A methionine on a helical face, with acidic residues to either side, was the most distinctive residue of this site on a calcium-binding protein from Chloroflexota. The binder was an antibody Fv. All structures and binding outcomes described here came from computation, and none was measured experimentally.

Target sequence: MKPIPEDKAREERIGEITADANDIEEIMMGWFAYLDDSIVFPFEAECIEQEQISPLRKGEKVTALELLSEEDSRNDFFVLIEWSGRKMGVPLAQLKPLKVSKETKQAIEDWQYWKARGYEF

Starting design: VH: EVQLVQSGAEVKKPGESLKISCKGSGYNLNNEFIGWVRQMPGKGLEWMGMILIGFGLTRYSPSFQGQVTISADKSITTAYLQWSSLKASDTAMYYCARLASFKKPGALDPWGQGTLVTVSS VL: DIVMTQTPLSSPVTLGQPASISCRSSQSIVEDSIINTLSWLQQRPGQPPRLLIYKISNRFSGVPDRFSGSGAGTDFTLKISRVEAEDVGVYYCMQRRLTKVTFGGGTKVEIK

Predicted starting complex, target first:
């Protein structure tokens, strides 16, 4: 478990997102609904964390195009990005949104918080 | 312009199987929740359940759990409602509807035109 | 689970007069919630339902201004200020909580 501090406001939203969930799939569906409802695409983003499954390095700038709906292979959410004229899927959690609405920023940061807390589906 | 187009009316006998469809016209449904709603003759609307098409994930209202199967073929952006063995009490109008993003109306819109299913001996 | 209680079951109304429909939710609904919202649907005879009011009080595109939604907490109201012949049909409140949907029982509006 990663030892980041609990954030009361984020825990309250997460409680609403996962309310009445009886299994992993319902938790994932709640998160997908929240993220899909709250994130406005496209948006500019910057990679803040390197991941083995992603070619992005910290500081690289991309355009996030859409939330991917492929099968859940890692208990994670991926976004389609455009990077140097190419399109690929990368983890949503590695991206810091730039010049986005408060609601879009909050949703992405809530997901990053979930991941950083070590919560699972 | 987004429309949901449902398969045509069905006349069936008890014990027969049936699969009806709901296809997005001019719209990719893969990131959408598509719900199914039953309306028995002269009665109100009943939520049956839904599918998140891109993940193939379904949830059923308790009244319909085990009674029907909701599925999808994401390659043709089509959701399905299926019975393995129809009963006379399944006679009803069946609608599909998109569970729209919160950033839009956050409600059921659009609706399909409906599929009338008549089950009689 | 959420229960939506809708009254009256039937509302016969003289043309040009107002109609008022109530909906009570078993769980509180906060305006501007990104997770939980209340809507109103209209179903004219022989037609599919259509969205009328979303997020408690917002008229959907193409909906006349004689329709208004209001409410807070657990109690919500749809008003038709001057009923016209085209307003005949059944009206449903609907609560959405993320992926879960609950309908009210419906109110039939008809001209007497």
């Amino acid at each position: 478990m990663k030892p980041i501090p609990e954030d009361k406001a984020r825990e309250e939203r997460i409680g609403e997102i996962t309310a009445d969930a009886n299994d992993i799939e319902e938790i994932m569906m709640g998160w997908f609904a929240y993220l899909d409802d709250s994130i406005v695409f496209p948006f500019e983003a910057e990679c803040i964390e390197q991941e083995q499954i992603s070619p992005l390095r910290k500081g690289e700038k991309v355009t996030a195009l859409e939330l991917l709906s492929e099968e859940d292979s890692r208990n994670d959410f991926f976004v389609l990005i455009e990077w140097s004229g190419r399109k690929m899927g990368v983890p949503l959690a590695q991206l810091k949104p730039l010049k986005v609405s408060k609601e879009t920023k909050q949703a992405i940061e809530d997901w990053q918080y979930w991941k950083a807390r070590g919560y699972e589906f | 312009e987004v429309q949901l187009v449902q398969s045509g009316a069905e006349v069936k006998k008890p014990g027969e199987s049936l699969k009806i469809s709901c296809k997005g016209s001019g719209y990719n449904l893969n990131n959408e929740f598509i719900g199914w709603v039953r309306q028995m003759p002269g009665k109100g609307l009943e939520w049956m359940g839904m599918i998140l098409i891109g993940f193939g994930l379904t949830r059923y209202s308790p009244s319909f759990q085990g009674q029907v199967t909701i599925s999808a073929d994401k390659s043709i952006t089509t959701a399905y409602l299926q019975w393995s063995s129809l009963k006379a009490s399944d006679t009803a109008m069946y609608y599909c509807a998109r569970l729209a993003s919160f950033k839009k109306p956050g409600a059921l819109d659009p609706w399909g035109q409906g599929t009338l299913v008549t089950v009689s001996s | 689970d959420i229960v939506m209680t809708q009254t009256p079951l039937s509302s016969p109304v003289t043309l040009g007069q107002p109609a008022s429909i109530s909906c009570r939710s078993s769980q509180s609904i906060v305006e501007d919630s990104i997770i939980n919202t209340l809507s109103w649907l209209q179903q004219r005879p022989g037609q599919p339902p259509r969205l009328l009011i979303y997020k408690i009080s917002n008229r959907f595109s193409g909906v006349p201004d004689r329709f208004s939604g209001s409410g807070a907490g657990t109690d919500f109201t749809l008003k038709i200020s001057r009923v016209e012949a085209e307003d005949v049909g059944v009206y449903y409140c609907m609560q959405r909580r993320l992926t879960k949907v609950t309908f009210g029982g419906g109110t039939k509006v008809e001209i007497k």

Numbering ran sequentially along each chain and followed no antibody scheme. Binder residues are marked heavy-chain or light-chain, and all others belong to the target. At the start, the methionine, M29, was surrounded by heavy-chain F33, M50, L57 and R59 and light-chain T99. Each variant was compared with the template, the best design up to that point.

Heavy-chain S101K, in CDR-H3, was predicted to boost binding. The serine had only grazed D36 and D37, whereas the lysine formed a salt bridge with D36 and lay against D37. A long, positively charged side chain probably suited this acidic pair, even though heavy-chain F102 lost its packing against D37. This variant became the template.

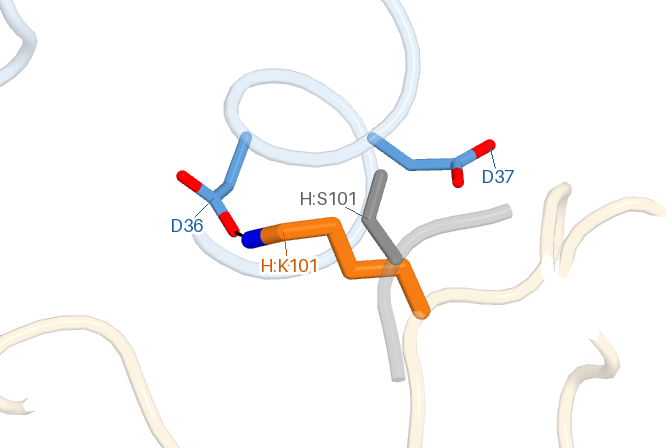
Heavy-chain S101K is shown beside target D36 and D37, with the old side chain gray, the new one orange and target residues blue. Each close-up shows one of several predicted models, with close polar atoms joined by dashes; only those that persist from model to model count as bonds in the text.

With light-chain L98Y, in CDR-L3, predicted binding was essentially unchanged. The leucine had rested on G30, and the tyrosine kept that contact while also reaching E26. There seemed to be room for a ring but no net benefit from it, so the leucine stayed.

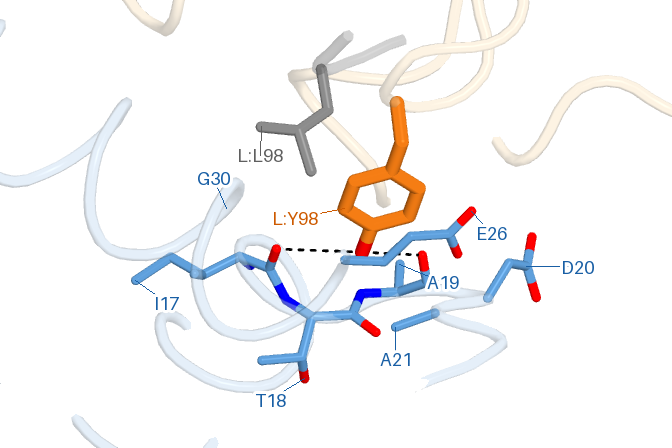
Light-chain L98Y is shown among target residues including I17, D20, E26 and G30.

The calculation favored light-chain R97D, also in CDR-L3. The arginine had packed against D20 and formed a salt bridge with it, and the aspartate retained only the packing. Those contacts did not explain the gain, since an acid now sat beside another acid. A shorter side chain may have let nearby loops settle, as heavy-chain K101 gained contact with A33 and heavy-chain F102 with I17. The substitution was carried forward.

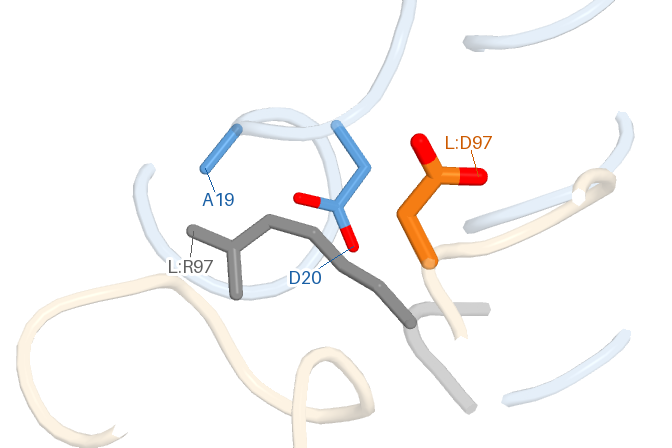
Light-chain R97D is shown next to target A19 and D20.

Light-chain L98D was predicted to diminish binding severely. In the current template, the leucine lay against E26, M29 and G30, but with aspartate the complex could not be modelled reliably. A plausible cause was the loss of a nonpolar partner for M29, together with a new negative charge near E26. The template kept its leucine.

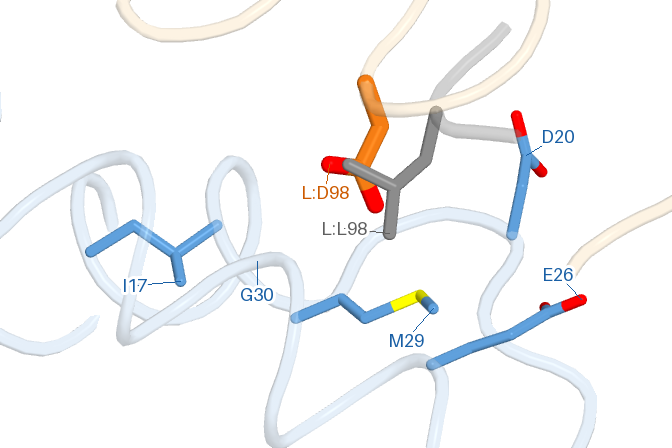
Light-chain L98D is shown with target I17, D20, E26, M29 and G30.

The CDR-H3 variant heavy-chain F102Q was predicted to bind more weakly. The phenylalanine had contacted I17, A33, Y34 and D37, while its backbone hydrogen-bonded to D37. Glutamine preserved the backbone bond but none of the packing, suggesting that a flexible amide was a poor replacement for a ring on this largely nonpolar patch. It was not kept.

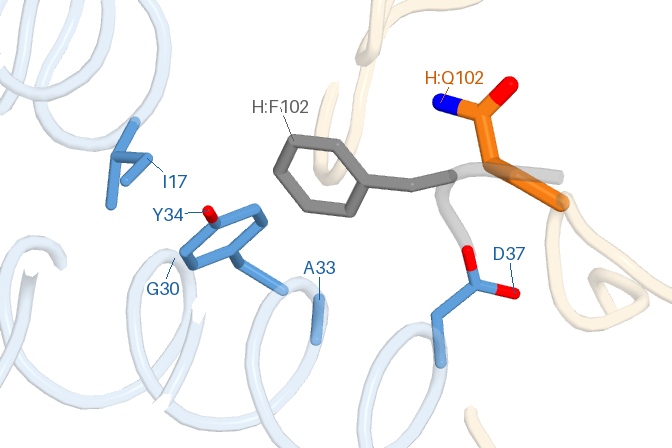
Heavy-chain F102Q is shown with target I17, G30, A33, Y34 and D37.

Heavy-chain F102N was also disfavored by the calculation. The asparagine made only glancing contact with D36 and D37, losing both the ring's packing and the backbone hydrogen bond, and the binder shifted on the target. This short polar side chain was probably unable to cover the patch, and phenylalanine remained in the template.

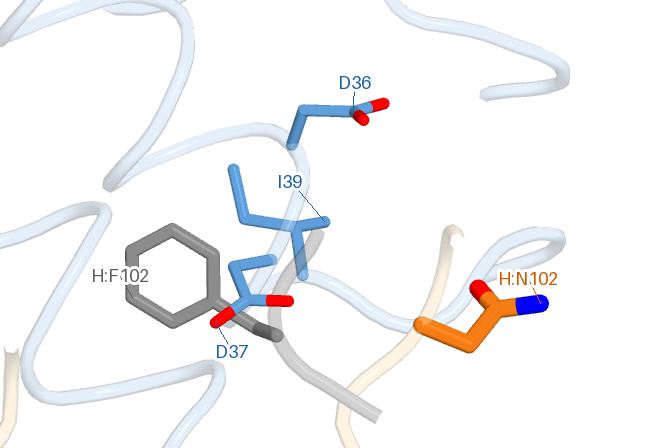
Heavy-chain F102N is shown near target D36, D37 and I39, with the old binder overlaid on the new pose.

With light-chain D97T, predicted binding was improved. Threonine leaned on D20 just as aspartate had, and no contacts changed elsewhere. The likely benefit was electrostatic, because the side chain stayed compact while shedding a negative charge next to D20. That reading fit the order of the three residues tried here, with threonine ahead of aspartate and aspartate ahead of the long arginine. This variant became the template.

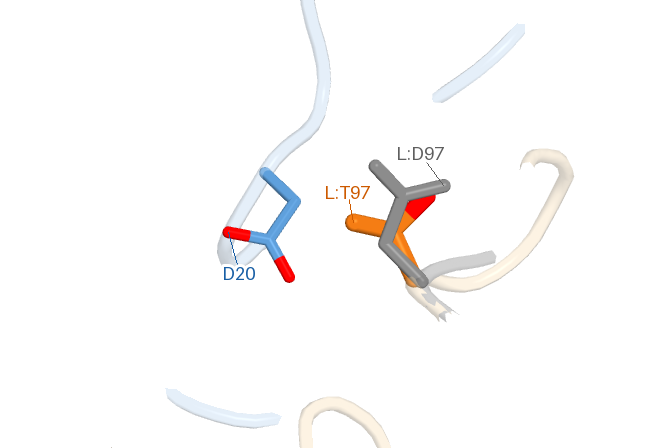
Light-chain D97T is shown beside target D20.

Heavy-chain N28Y, in CDR-H1, left predicted binding about the same. The asparagine had merely brushed E66, and the tyrosine found no stable partner. The position appeared too peripheral for a larger side chain to help, and the substitution was set aside.

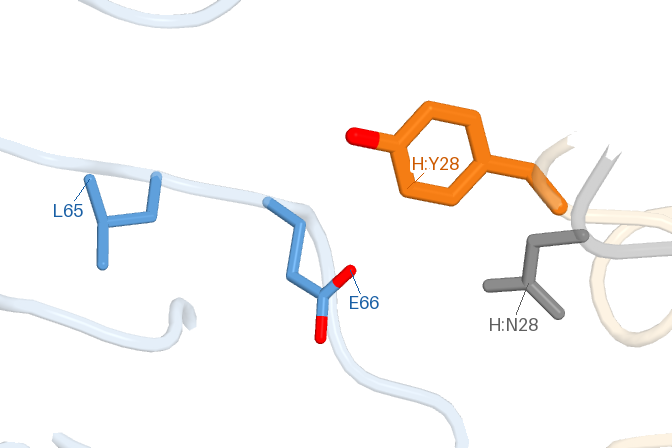
Heavy-chain N28Y is shown near target L65 and E66.

Heavy-chain K101N was predicted to diminish binding. Like the lysine, the asparagine packed against A33 and D37, and it formed hydrogen bonds to D36, D37 and the backbone of A33. The salt bridge to D36 was gone, however. Since both serine and asparagine ranked below lysine, positive charge seemed more valuable here than neutral hydrogen bonding. The lysine was retained.

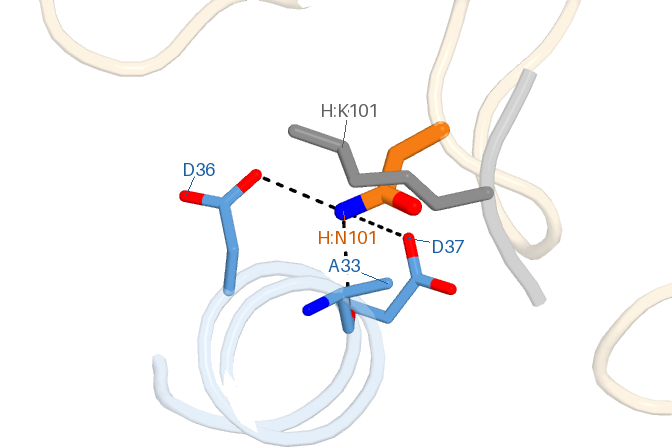
Heavy-chain K101N is shown with target A33, D36 and D37.

For heavy-chain N28S, predicted binding was effectively unchanged. Serine gave up the asparagine's faint contact with E66 and made no lasting one of its own. A small and a large replacement had now behaved alike, suggesting that this position contributed little. The template stayed as it was.

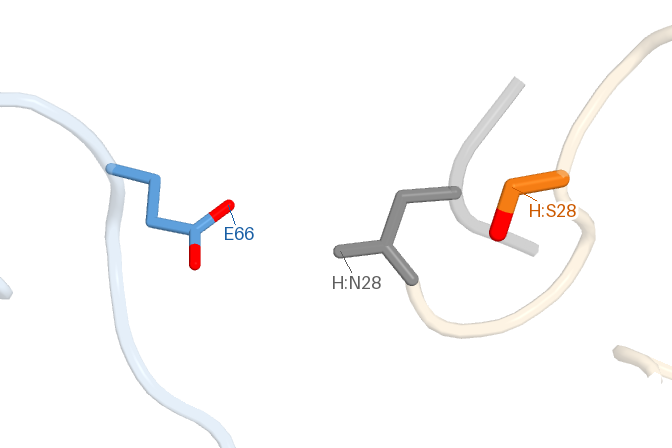
Heavy-chain N28S is shown near target E66.

Heavy-chain N31Y, in CDR-H1, was strongly disfavored by the calculation. The asparagine had nestled against F32 and D36 and hydrogen-bonded to D36 and S69. Tyrosine kept that packing and added L67, but its hydrogen bonds went instead to E66 and the backbone of L67. The contacts alone did not account for so large a drop. The original bonds may have been especially well placed, or the ring may have fit only with strain. The asparagine stayed.

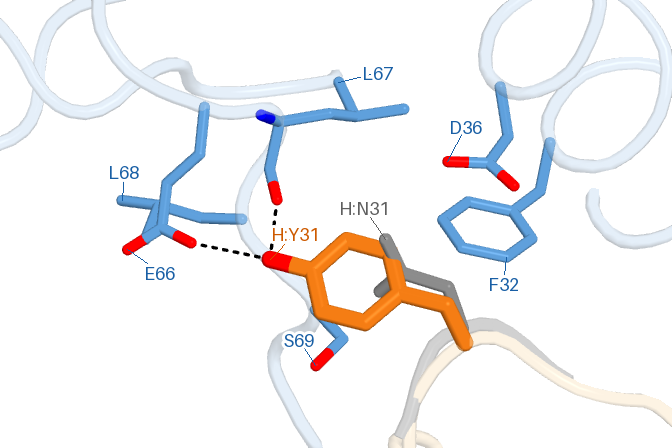
Heavy-chain N31Y is shown with target F32, D36, E66, L67, L68 and S69.

With heavy-chain R59N, in CDR-H2, predicted binding was greatly reduced. The arginine had formed salt bridges with D23, E25 and E26 while lying along E26 and M29. Asparagine offered only a hydrogen bond to E26. It presumably lacked both the charge to complement this acidic cluster and the length to cover M29, and it was not carried forward.

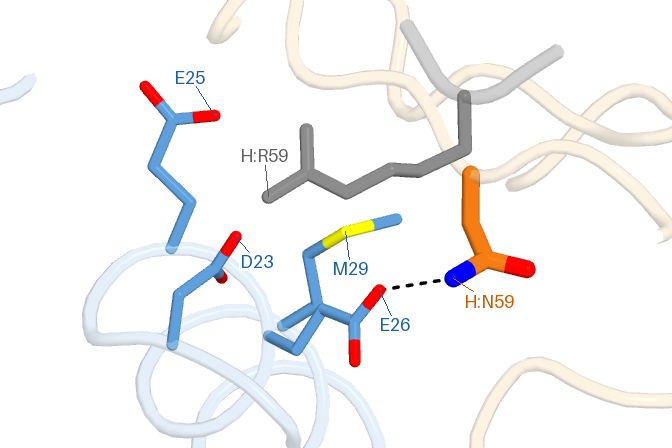
Heavy-chain R59N is shown with target D23, E25, E26 and M29.

Heavy-chain F102Y was predicted to bind about as tightly as the template. Tyrosine kept the contact with Y34 and the backbone hydrogen bond to D37, and it packed against D37 in place of I17 and A33. Set beside the glutamine and asparagine variants, this suggested that an aromatic ring mattered more than its exact partners. Phenylalanine was retained.

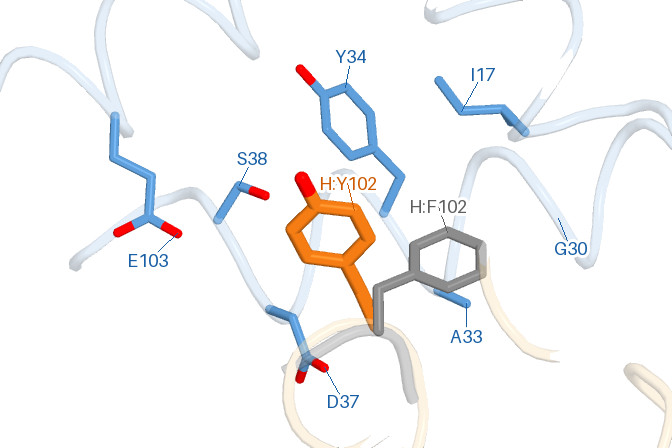
Heavy-chain F102Y is shown among target residues including I17, A33, Y34 and D37.

The calculation neither favored nor disfavored heavy-chain L57V, in CDR-H2. Valine maintained the leucine's contact with M29 and also touched E25. Either aliphatic side chain seemed adequate beside the methionine, and the template was left alone.

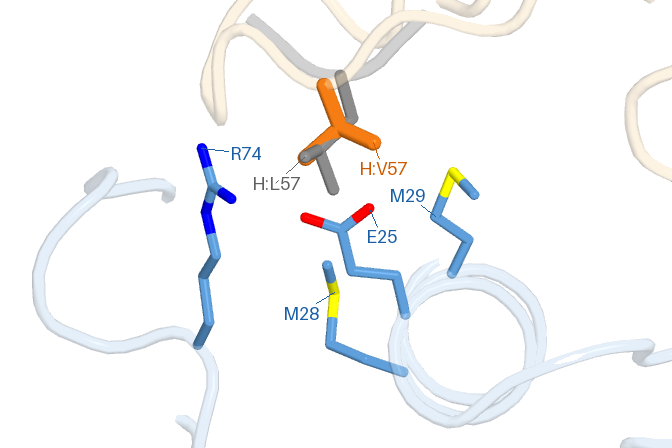
Heavy-chain L57V is shown with target E25, M28, M29 and R74.

The best design overall carried heavy-chain S101K and light-chain R97T, the latter by way of aspartate. It was predicted to bind far more tightly than the starting design, and its interface was modelled with confidence.

Final design: VH: EVQLVQSGAEVKKPGESLKISCKGSGYNLNNEFIGWVRQMPGKGLEWMGMILIGFGLTRYSPSFQGQVTISADKSITTAYLQWSSLKASDTAMYYCARLAKFKKPGALDPWGQGTLVTVSS VL: DIVMTQTPLSSPVTLGQPASISCRSSQSIVEDSIINTLSWLQQRPGQPPRLLIYKISNRFSGVPDRFSGSGAGTDFTLKISRVEAEDVGVYYCMQRTLTKVTFGGGTKVEIK

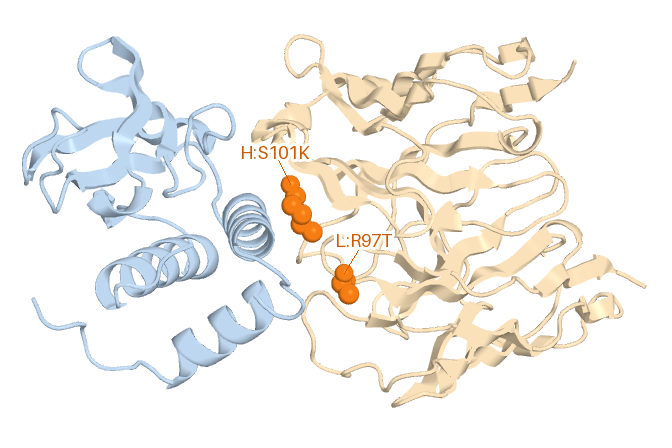
The whole final complex is shown with the target pale blue, the binder pale orange and the side chains that differ from the start as orange spheres.

Taken together, the predictions favored a nonpolar center flanked by long, positively charged side chains. Heavy-chain F33 and L57 and light-chain L98 and T99 covered M29, and heavy-chain L52 and F55 covered F32, although of these only heavy-chain L57 and light-chain L98 were varied. On the flanks, the calculation preferred arginine at heavy-chain 59 for D23, E25 and E26, and lysine at heavy-chain 101 for D36. It also preferred an aromatic ring at heavy-chain 102 against Y34, and a compact asparagine at heavy-chain 31 bonded to D36 and S69.

Positive charge was not favored beside every acid, since small, neutral threonine ranked best at light-chain 97, next to D20. Heavy-chain 28 tolerated both replacements, heavy-chain 57 accepted valine and light-chain 98 accepted tyrosine. The predictions argued against amides at heavy-chain 102 and neutral residues at heavy-chain 101, and most strongly against an acid at light-chain 98, a bulky ring at heavy-chain 31 and loss of the arginine at heavy-chain 59.